# Fitting a minibinder to an archaeal RNA 2',3'-cyclic phosphodiesterase

How can a small protein grip a surface where positive charges lie among greasy side chains? This site on an archaeal RNA 2',3'-cyclic phosphodiesterase sets arginines and lysines beside aromatic rings, so a binder must cover nonpolar patches without leaving buried charges unpartnered.

The target sequence: MRMFIAIDIGEREEIVDIEKKLEKIQGKIKLVEPWNVHLTLKFLGETEEELIPKIKEVMEKSVENVSPFSCSLIGIGAFPSMNYVRVIWMGLEDKGETKHIAQRLEEGLEVHGFKRERRKFTPHITIARVKSIKEKQEMKEFLQEHANTSFGKVDVNSIVLKKSELRKEGPVYETLVEVKL

The starting 71-residue minibinder: MKKKKSFSDISPQKLADAYLALPNRSYSTIEKDVVNFLIKNGYLPKDDKSPETKDKLELVIDEVEERLYGF

The predicted pose of the binder on its target:
Amino acid sequence: MRMFIAIDIGEREEIVDIEKKLEKIQGKIKLVEPWNVHLTLKFLGETEEELIPKIKEVMEKSVENVSPFSCSLIGIGAFPSMNYVRVIWMGLEDKGETKHIAQRLEEGLEVHGFKRERRKFTPHITIARVKSIKEKQEMKEFLQEHANTSFGKVDVNSIVLKKSELRKEGPVYETLVEVKL
Amino acid sequence: MKKKKSFSDISPQKLADAYLALPNRSYSTIEKDVVNFLIKNGYLPKDDKSPETKDKLELVIDEVEERLYGF
């Protein structure tokens, strides 16, 4: 199974509204369904179902002594850059809670053979995947306009283990485990 | 030794793993870089333009982008 550990964000008016603006940009832009938006903490890759109990145990330890917390949703950005847009994301700011959980997950899962992520943890929420853009300047203006826009706050009460299946239409998700803070 | 097993027999996830293991990837365009990697390393014949190959290439590219940026 293709698995990852995440914080579910879910459907919010602010996400629906910004995705509607993205939809107006000419090109092939695959919007993430608003009910599927999330912040990924750790990608596990192809993982045997037998490992789920061990992964759950690591997840429980990763949130030990972490109380429910609030995050600010702020800014729109792109990977790899504003000049080459493949993923459009919404930013997330907290007091370091998501980074702390992600670091504990990296450490705990390494014991079970999961590779460490080489990139710096940068909390973000994917809202669209881009196949092509007809007018680059239109996308640049959108990203510049929303670089510091506030999209409200979200309360984090759990982390989840999710299964994904990559399809031609986009990923399909299923929650396998929920661990409450 | 990479096989007689065709592009269709290897999962998009494993093909993405092989691409992402490269130490010095070109970032000019991920689509072209992935396709060139697959051809150069014998996973994909140069002239296979079948609809099945095109569909699977999209899944491989989507997996690469998901791992780099989407999650």
């Amino acid at each position: 199974m293709r698995m990852f550990i995440a914080i579910d964000i879910g459907e919010r008016e602010e996400i629906v509204d910004i995705e509607k603006k993205l939809e107006k940009i000419q090109g092939k832009i695959k919007l993430v369904e608003p009910w599927n938006v999330h912040l990924t903490l750790k990608f596990l890759g192809e993982t045997e179902e037998e490992l789920i109990p061990k992964i759950k145990e690591v997840m429980e330890k990763s949130v030990e002594n972490v109380s429910p917390f609030s995050c600010s949703l702020i800014g729109i950005g792109a990977f790899p850059s504003m000049n080459y847009v493949r993923v459009i994301w919404m930013g997330l700011e907290d007091k370091g809670e998501t980074k702390h959980i992600a670091q504990r997950l990296e450490e705990g899962l390494e014991v079970h053979g999961f590779k460490r992520e080489r990139r710096k943890f940068t909390p973000h929420i994917t809202i669209a995947r881009v196949k092509s853009i007809k007018e680059k300047q239109e996308m640049k203006e959108f990203l510049q306009e929303h670089a510091n826009t506030s999209f409200g706050k979200v309360d984090v009460n759990s982390i989840v283990l999710k299964k994904s299946e990559l399809r031609k239409e986009g990923p399909v998700y299923e929650t396998l485990v929920e661990v409450k803070l | 030794m990479k096989k007689k097993k065709s592009f269709s027999d290897i999962s998009p996830q494993k093909l993405a793993d092989a691409y992402l293991a490269l130490p010095n990837r070109s970032y000019s365009t991920i689509e072209k870089d992935v396709v060139n990697f697959l051809i150069k390393n014998g996973y994909l014949p140069k002239d296979d333009k079948s609809p099945e190959t095109k569909d699977k290439l999209e899944l491989v590219i989507d997996e690469v982008e998901e791992r780099l940026y989407g999650f």

Every structure and binding change here is a model's prediction for that variant, not a measurement. Each round edits the template, meaning the best design so far, and is compared with it.

## 1. Pro12Ile/Gln13Glu/Glu63Gln

In the binder's first helix, Pro12 has no steady target contact and Gln13 rests against target Glu46. In its third, Glu63 forms a salt bridge with target Arg2 and touches target Leu166. How does predicted binding shift, if at all, with Pro12Ile/Gln13Glu/Glu63Gln?

It shifts upward, and this variant becomes the template. Ile12 finds no steady partner, Glu13 sits near the like charge of target Glu46, and Gln63 stays against target Arg2 without the bridge. Elsewhere, binder Tyr27, Ser28 and Glu31 gain contacts, while binder Glu66, Arg67 and Tyr69 lose some. The interface may be settling differently, but no single edit can take the credit.

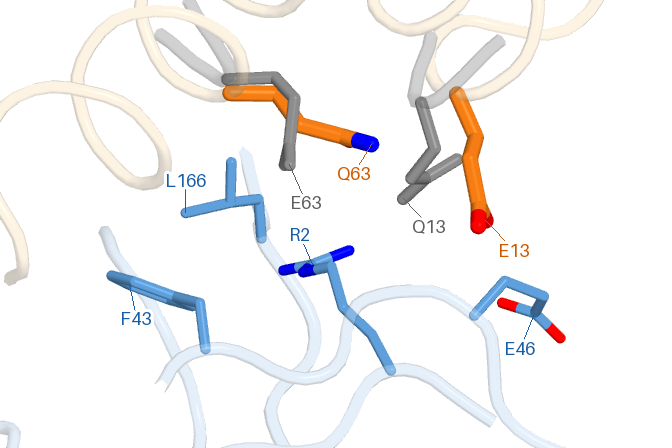
Glu63Gln and Gln13Glu with target Arg2, Phe43, Glu46 and Leu166, showing old side chains in grey, new ones in orange and target residues in blue. The close-ups each come from a single predicted structure, whose polar contacts are dashed; the text goes by what most predictions agree on, which may be fewer bonds.

## 2. Arg25Met

Binder Arg25 lies in a loop, with no steady target contact. Does Arg25Met favour predicted binding or disfavour it?

Neither, it seems, so the template stands. Met25 also lacks a partner, which probably explains the indifference, although binder Asp62 loses a salt bridge to target Arg129.

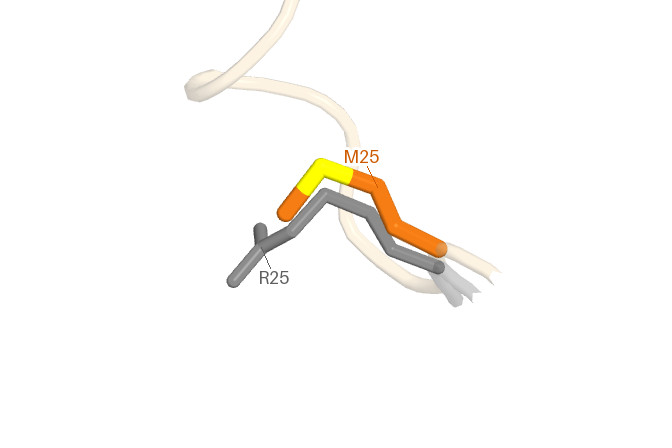
Arg25Met, with no target residue near enough to draw.

## 3. Arg67Ala

Binder Arg67, late in the third helix, only grazes target Phe43 and Arg119. Is Arg67Ala expected to increase affinity?

Yes, an increase is expected, and the edit joins the template. Ala67 settles against target Phe43, while binder Gln63 gains a backbone hydrogen bond with target Arg2 and binder Glu66 reaches target Ser164 and Leu166. Removing a long, positive side chain probably lets the helix sit more snugly on this basic surface.

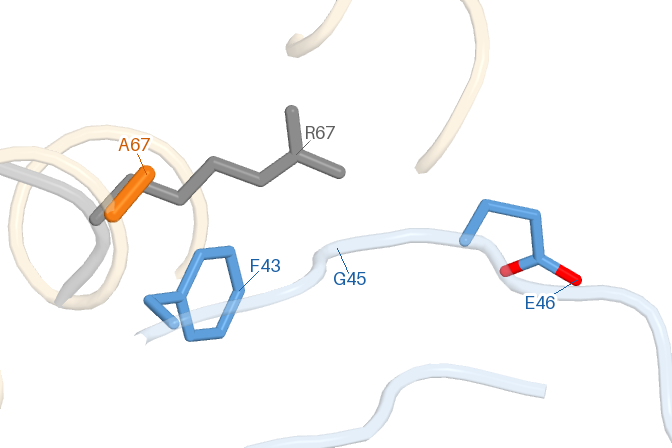
Arg67Ala with target Phe43, Gly45 and Glu46.

## 4. Glu58Asp

Binder Glu58, in the third helix, has no steady target contact in this template. Which way, if any, does Glu58Asp move predicted binding?

It moves downward, and the template keeps Glu58. Asp58 merely brushes target Lys131, and binder Phe71 loses touch with target Leu166. These contacts explain little, though aspartate generally supports a helix less well than glutamate.

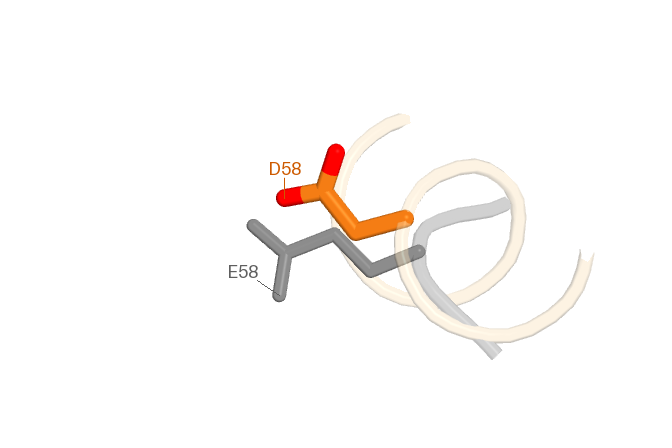
Glu58Asp, with no target residue within drawing range.

## 5. Asp62Glu

From the third helix, binder Asp62 forms salt bridges with target Arg129 and Lys131. Does the model favour Asp62Glu or disfavour it?

It disfavours it, so Asp62 stays. Glu62 keeps target Lys131 but trades Arg129 for Lys30, and binder Asp55 loses its bridge to target Lys168. The charge is unchanged, so the extra length probably nudges the helix out of position.

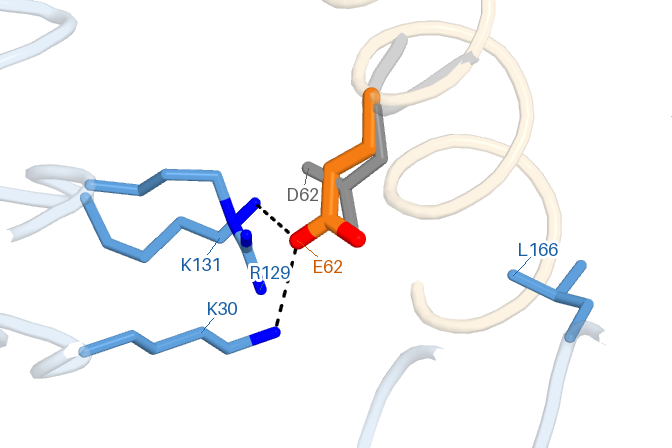
Asp62Glu with target Lys30, Arg129, Lys131 and Leu166.

## 6. Glu66Trp

Binder Glu66, in the third helix, pairs with target Arg2, hydrogen-bonds to target Ser164 and lies against target Phe43 and Leu166. Is Glu66Trp expected to raise affinity?

No; a large decrease is expected, and the edit is dropped. The model cannot place this binder reliably, so new contacts are unknown. Tryptophan cannot make the salt bridge, and its bulk may add crowding.

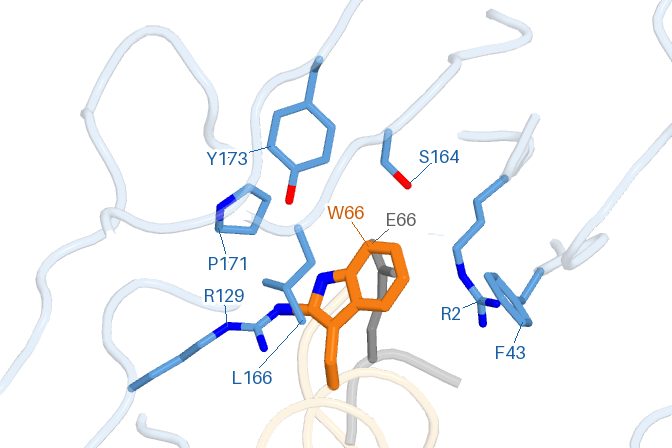
Glu66Trp with target Arg2, Phe43, Ser164 and Leu166.

## 7. Glu66Pro

The template's Glu66 reaches target Arg2 and Ser164 from within a helix. How does computed binding shift, if at all, with Glu66Pro?

It shifts far downward, with no dependable binding arrangement, and Glu66 remains. Proline removes the carboxylate and lacks the backbone NH that a helix uses, so it may damage both the contacts and their support.

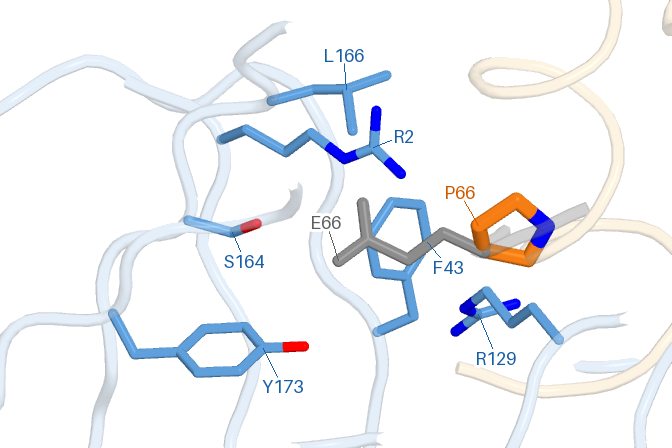
Glu66Pro with target Arg2, Phe43, Ser164 and Leu166.

## 8. Glu66His

Besides its polar bonds, binder Glu66 leans on target Phe43 and Leu166. Does Glu66His help predicted binding or hinder it?

It hinders it, though less than tryptophan or proline, and is set aside. His66 still touches target Phe43 and Leu166 but loses the bonds to target Arg2 and Ser164. Filling the space apparently cannot replace those polar interactions.

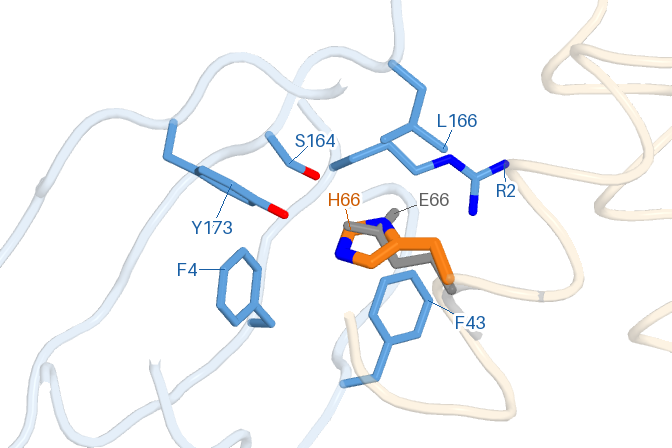
Glu66His with target Arg2, Phe4, Phe43, Ser164 and Leu166.

## 9. Glu65Arg

Binder Glu65, in the third helix, lies along target Arg86 and forms a salt bridge with it. Should Glu65Arg be expected to increase affinity?

No; a steep fall is expected, and the template is unchanged. The binder's placement becomes uncertain. The likely cause is the lost ion pair, perhaps compounded by setting one arginine against another.

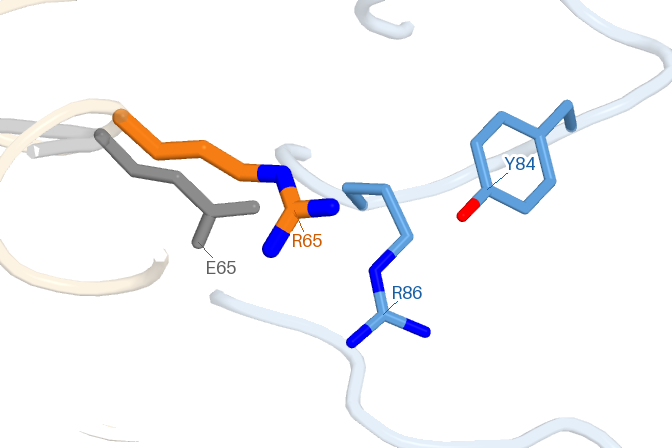
Glu65Arg with target Tyr84 and Arg86.

## 10. Gly70Ser

Binder Gly70, in the short tail after the third helix, makes a backbone hydrogen bond with target Thr40. What shift, if any, is predicted for Gly70Ser?

A downward one, so Gly70 is kept. Ser70 only skims target His124. Binder Ile12 and Glu13 gain contacts with target Arg2, but binder Asp62, Gln63 and Glu66 each lose a polar bond. The tail may need glycine's small size or backbone freedom.

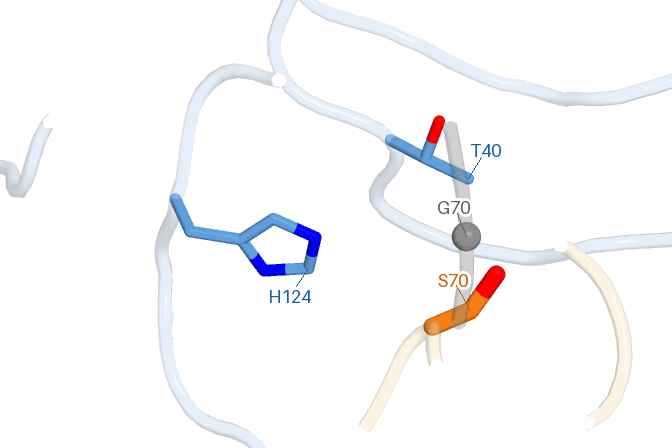
Gly70Ser with target Thr40 and His124.

## 11. Glu66Lys

Binder Glu66 offers its negative charge to target Arg2 and a hydrogen bond to target Ser164. Does Glu66Lys favour modelled binding or disfavour it?

It strongly disfavours it and is not kept. No trustworthy complex emerges. Lysine has a similar reach but the opposite charge, which presumably turns attraction to target Arg2 into repulsion.

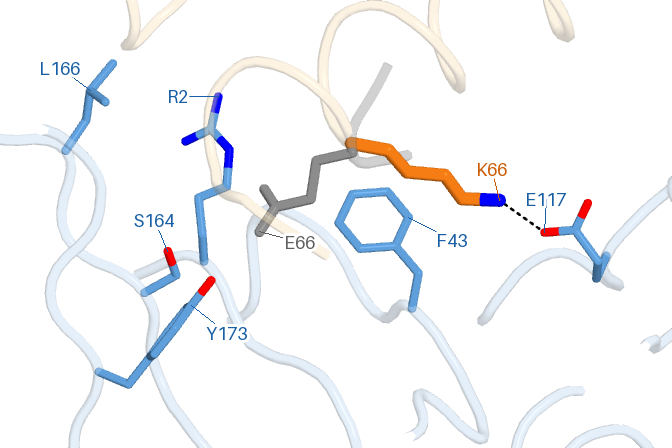
Glu66Lys with target Arg2, Phe43, Glu117, Ser164 and Leu166.

## 12. Glu31Gln/Glu65Leu/Glu66Asp

Binder Glu31, in the second helix, hydrogen-bonds to target Tyr84 and shares target Arg86 with binder Glu65, while binder Glu66 pairs with target Arg2. Is Glu31Gln/Glu65Leu/Glu66Asp expected to increase affinity?

No; a large decrease is expected, the docking is uncertain, and none of the edits is kept. Target Arg86 loses both acidic partners, and aspartate may be too short to stand in for Glu66. This round cannot divide the blame.

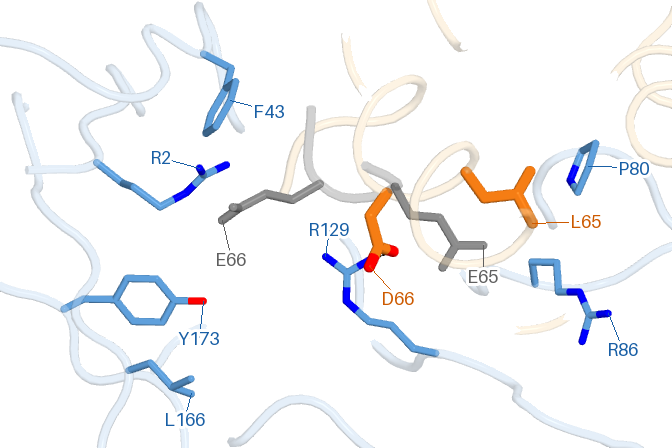
Glu66Asp and Glu65Leu with target Arg2, Phe43, Arg86 and Leu166.

## 13. Phe71Leu

Phe71, the binder's last residue, rests against target Val87, Thr126, Arg129 and Leu166. How does predicted binding shift, if at all, with Phe71Leu?

It shifts far upward, and this becomes the template. Leu71 nestles against target Phe79 and Val87 and makes a backbone hydrogen bond with target His38. Binder Gly70 switches its backbone bond from target Thr40 to His124, and binder Leu59 gains target Lys168. The smaller, branched side chain seems to let the tail seat better while still covering a nonpolar patch.

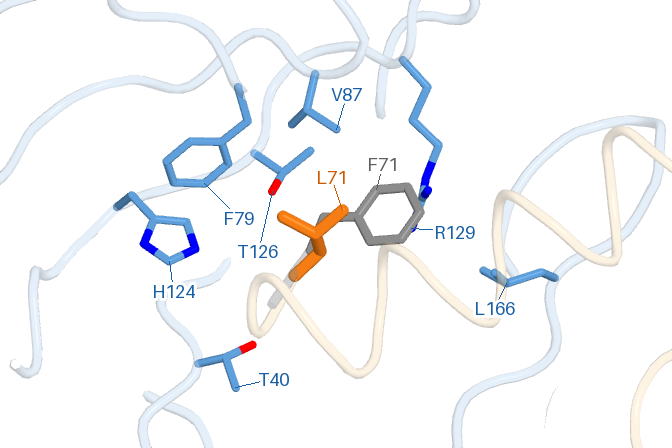
Phe71Leu with target Phe79, Val87, His124, Thr126, Arg129 and Leu166.

## 14. Glu66Lys

In the new template, binder Glu66 still bonds to target Arg2 and Ser164 beside target Phe43 and Leu166. Do the predictions favour Glu66Lys here or disfavour it?

They disfavour it heavily, leaving the binder without a reliable position, so Glu66 stays. The reseated tail apparently cannot make up for reversing this charge.

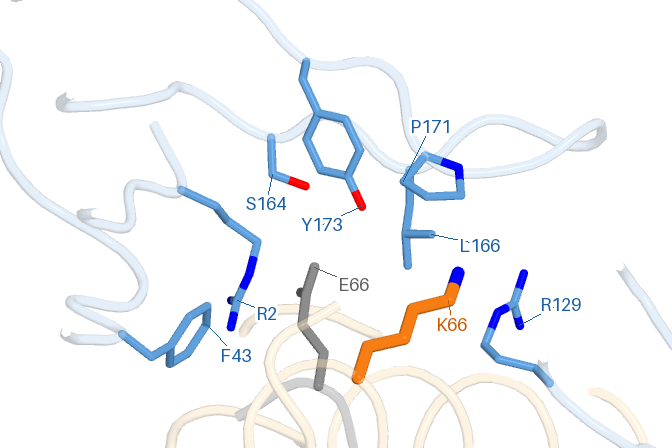
Glu66Lys with target Arg2, Phe43, Arg129, Ser164 and Leu166.

## 15. Glu13Met/Glu31Arg/Asp55Gly

Binder Glu13 just brushes target Arg2, binder Glu31 engages target Tyr84 and Arg86, and binder Asp55, in the third helix, pairs with target Lys168. Is higher affinity expected from Glu13Met/Glu31Arg/Asp55Gly?

No; much lower affinity is expected, with no dependable complex, and all three edits are discarded. Lost salt bridges, repulsion from target Arg86 and a helix loosened by glycine could each contribute, but none is isolated.

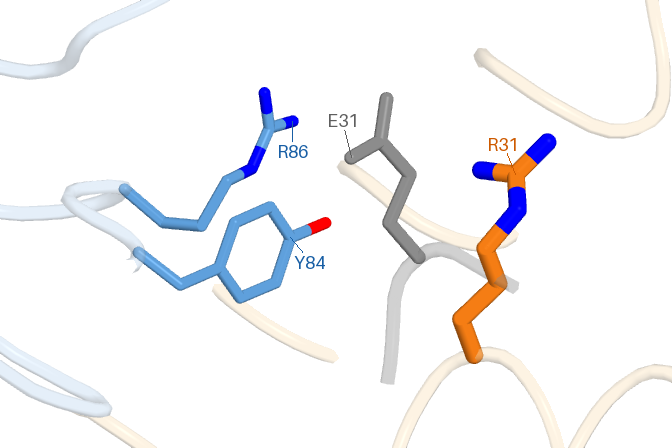
Glu31Arg with target Tyr84 and Arg86.

## 16. Glu66Leu

Binder Glu66 has nonpolar neighbours in target Phe43 and Leu166, and polar partners in target Arg2 and Ser164. Which way, if any, does Glu66Leu move computed binding?

Sharply downward, so the template holds. Leu66 makes only a glancing contact with target Arg129. Binder Asp17 picks up target Arg2, but binder Gln63 loses a hydrogen bond to it and binder Leu59 slips from target Arg167 and Lys168 to Leu166. Despite its greasy surroundings, position 66 appears to need the carboxylate.

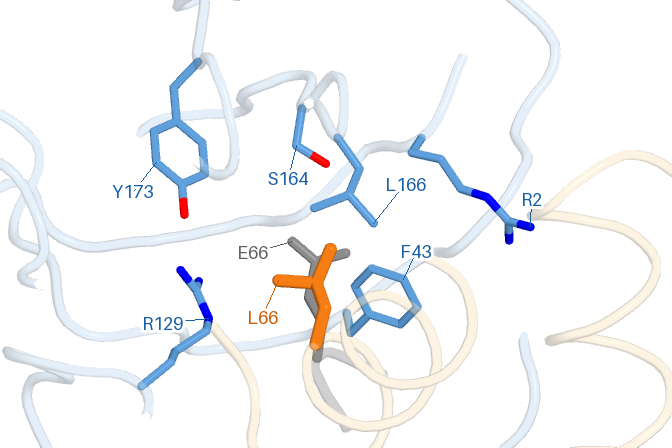
Glu66Leu with target Arg2, Phe43, Arg129, Ser164 and Leu166.

## 17. Glu58Lys

In this template, binder Glu58 forms a salt bridge with target Lys28 and touches target Lys131. Does Glu58Lys favour predicted binding or disfavour it?

It greatly disfavours it and is rejected. The model finds no convincing placement, probably because the new lysine faces the target's lysines. Since aspartate also lost ground earlier, both length and charge may matter here.

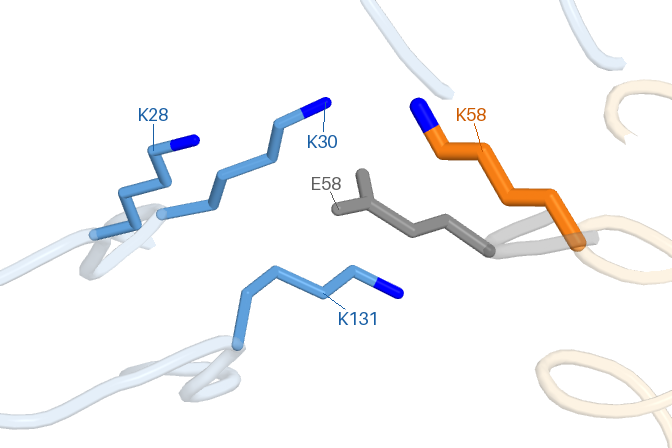
Glu58Lys with target Lys28, Lys30 and Lys131.

## 18. Glu65Leu

Binder Glu65 still lies against target Arg86 and pairs with its charge. Is Glu65Leu, on its own, expected to increase affinity?

No; a large decrease is expected, the binder's position is uncertain, and Glu65 stays. A neutral replacement fares badly just as arginine did, suggesting that losing the salt bridge is costly even without added repulsion.

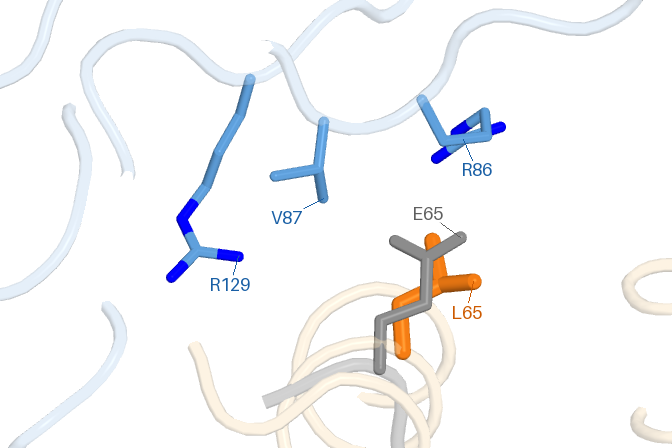
Glu65Leu with target Arg86, Val87 and Arg129.

## What does this target want from a binder?

The best design overall comes from round 13 and carries Pro12Ile/Gln13Glu/Glu63Gln/Arg67Ala/Phe71Leu. Its interface is modelled with confidence, and its predicted binding is far better than the starting design's.

Its sequence: MKKKKSFSDISIEKLADAYLALPNRSYSTIEKDVVNFLIKNGYLPKDDKSPETKDKLELVIDQVEEALYGL

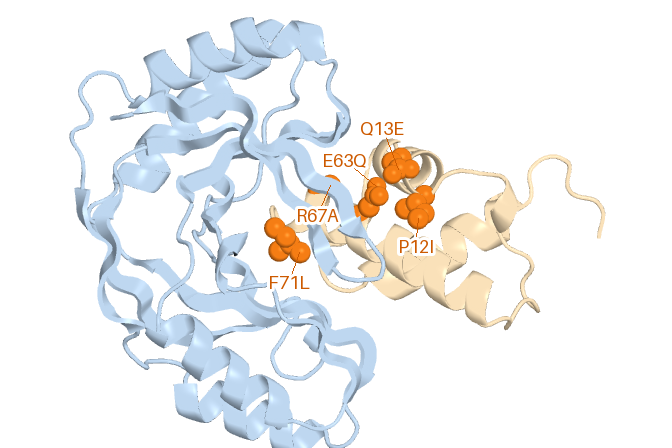
The whole final complex, with the target in pale blue, the binder in pale orange and side chains that differ from the start as orange spheres.

The predictions favour a third helix that presents acids of the right length to the target's basic residues: Glu58 to target Lys28, Asp62 to target Lys131, Glu65 to target Arg86 and Glu66 to target Arg2 and Ser164. Binder Glu31 and Asp55 add bridges to target Arg86 and Lys168, and binder Gln63 hydrogen-bonds to target Arg2, though none of these three positions is tested alone.

Toward the binder's end, the predictions favour a compact fit: alanine at 67 against target Phe43, glycine at 70 beside target His124, and leucine at 71 against target Phe79 and Val87. Binder Tyr69, never edited, shares that last patch.

They argue against positive charge at binder positions 58, 65, 66 and 67, against replacing Glu65 or Glu66 with nonpolar residues, and against enlarging Gly70. Even swapping aspartate and glutamate at 58 or 62 lowers predicted binding, so each acid seems to need the right reach as well as the right charge.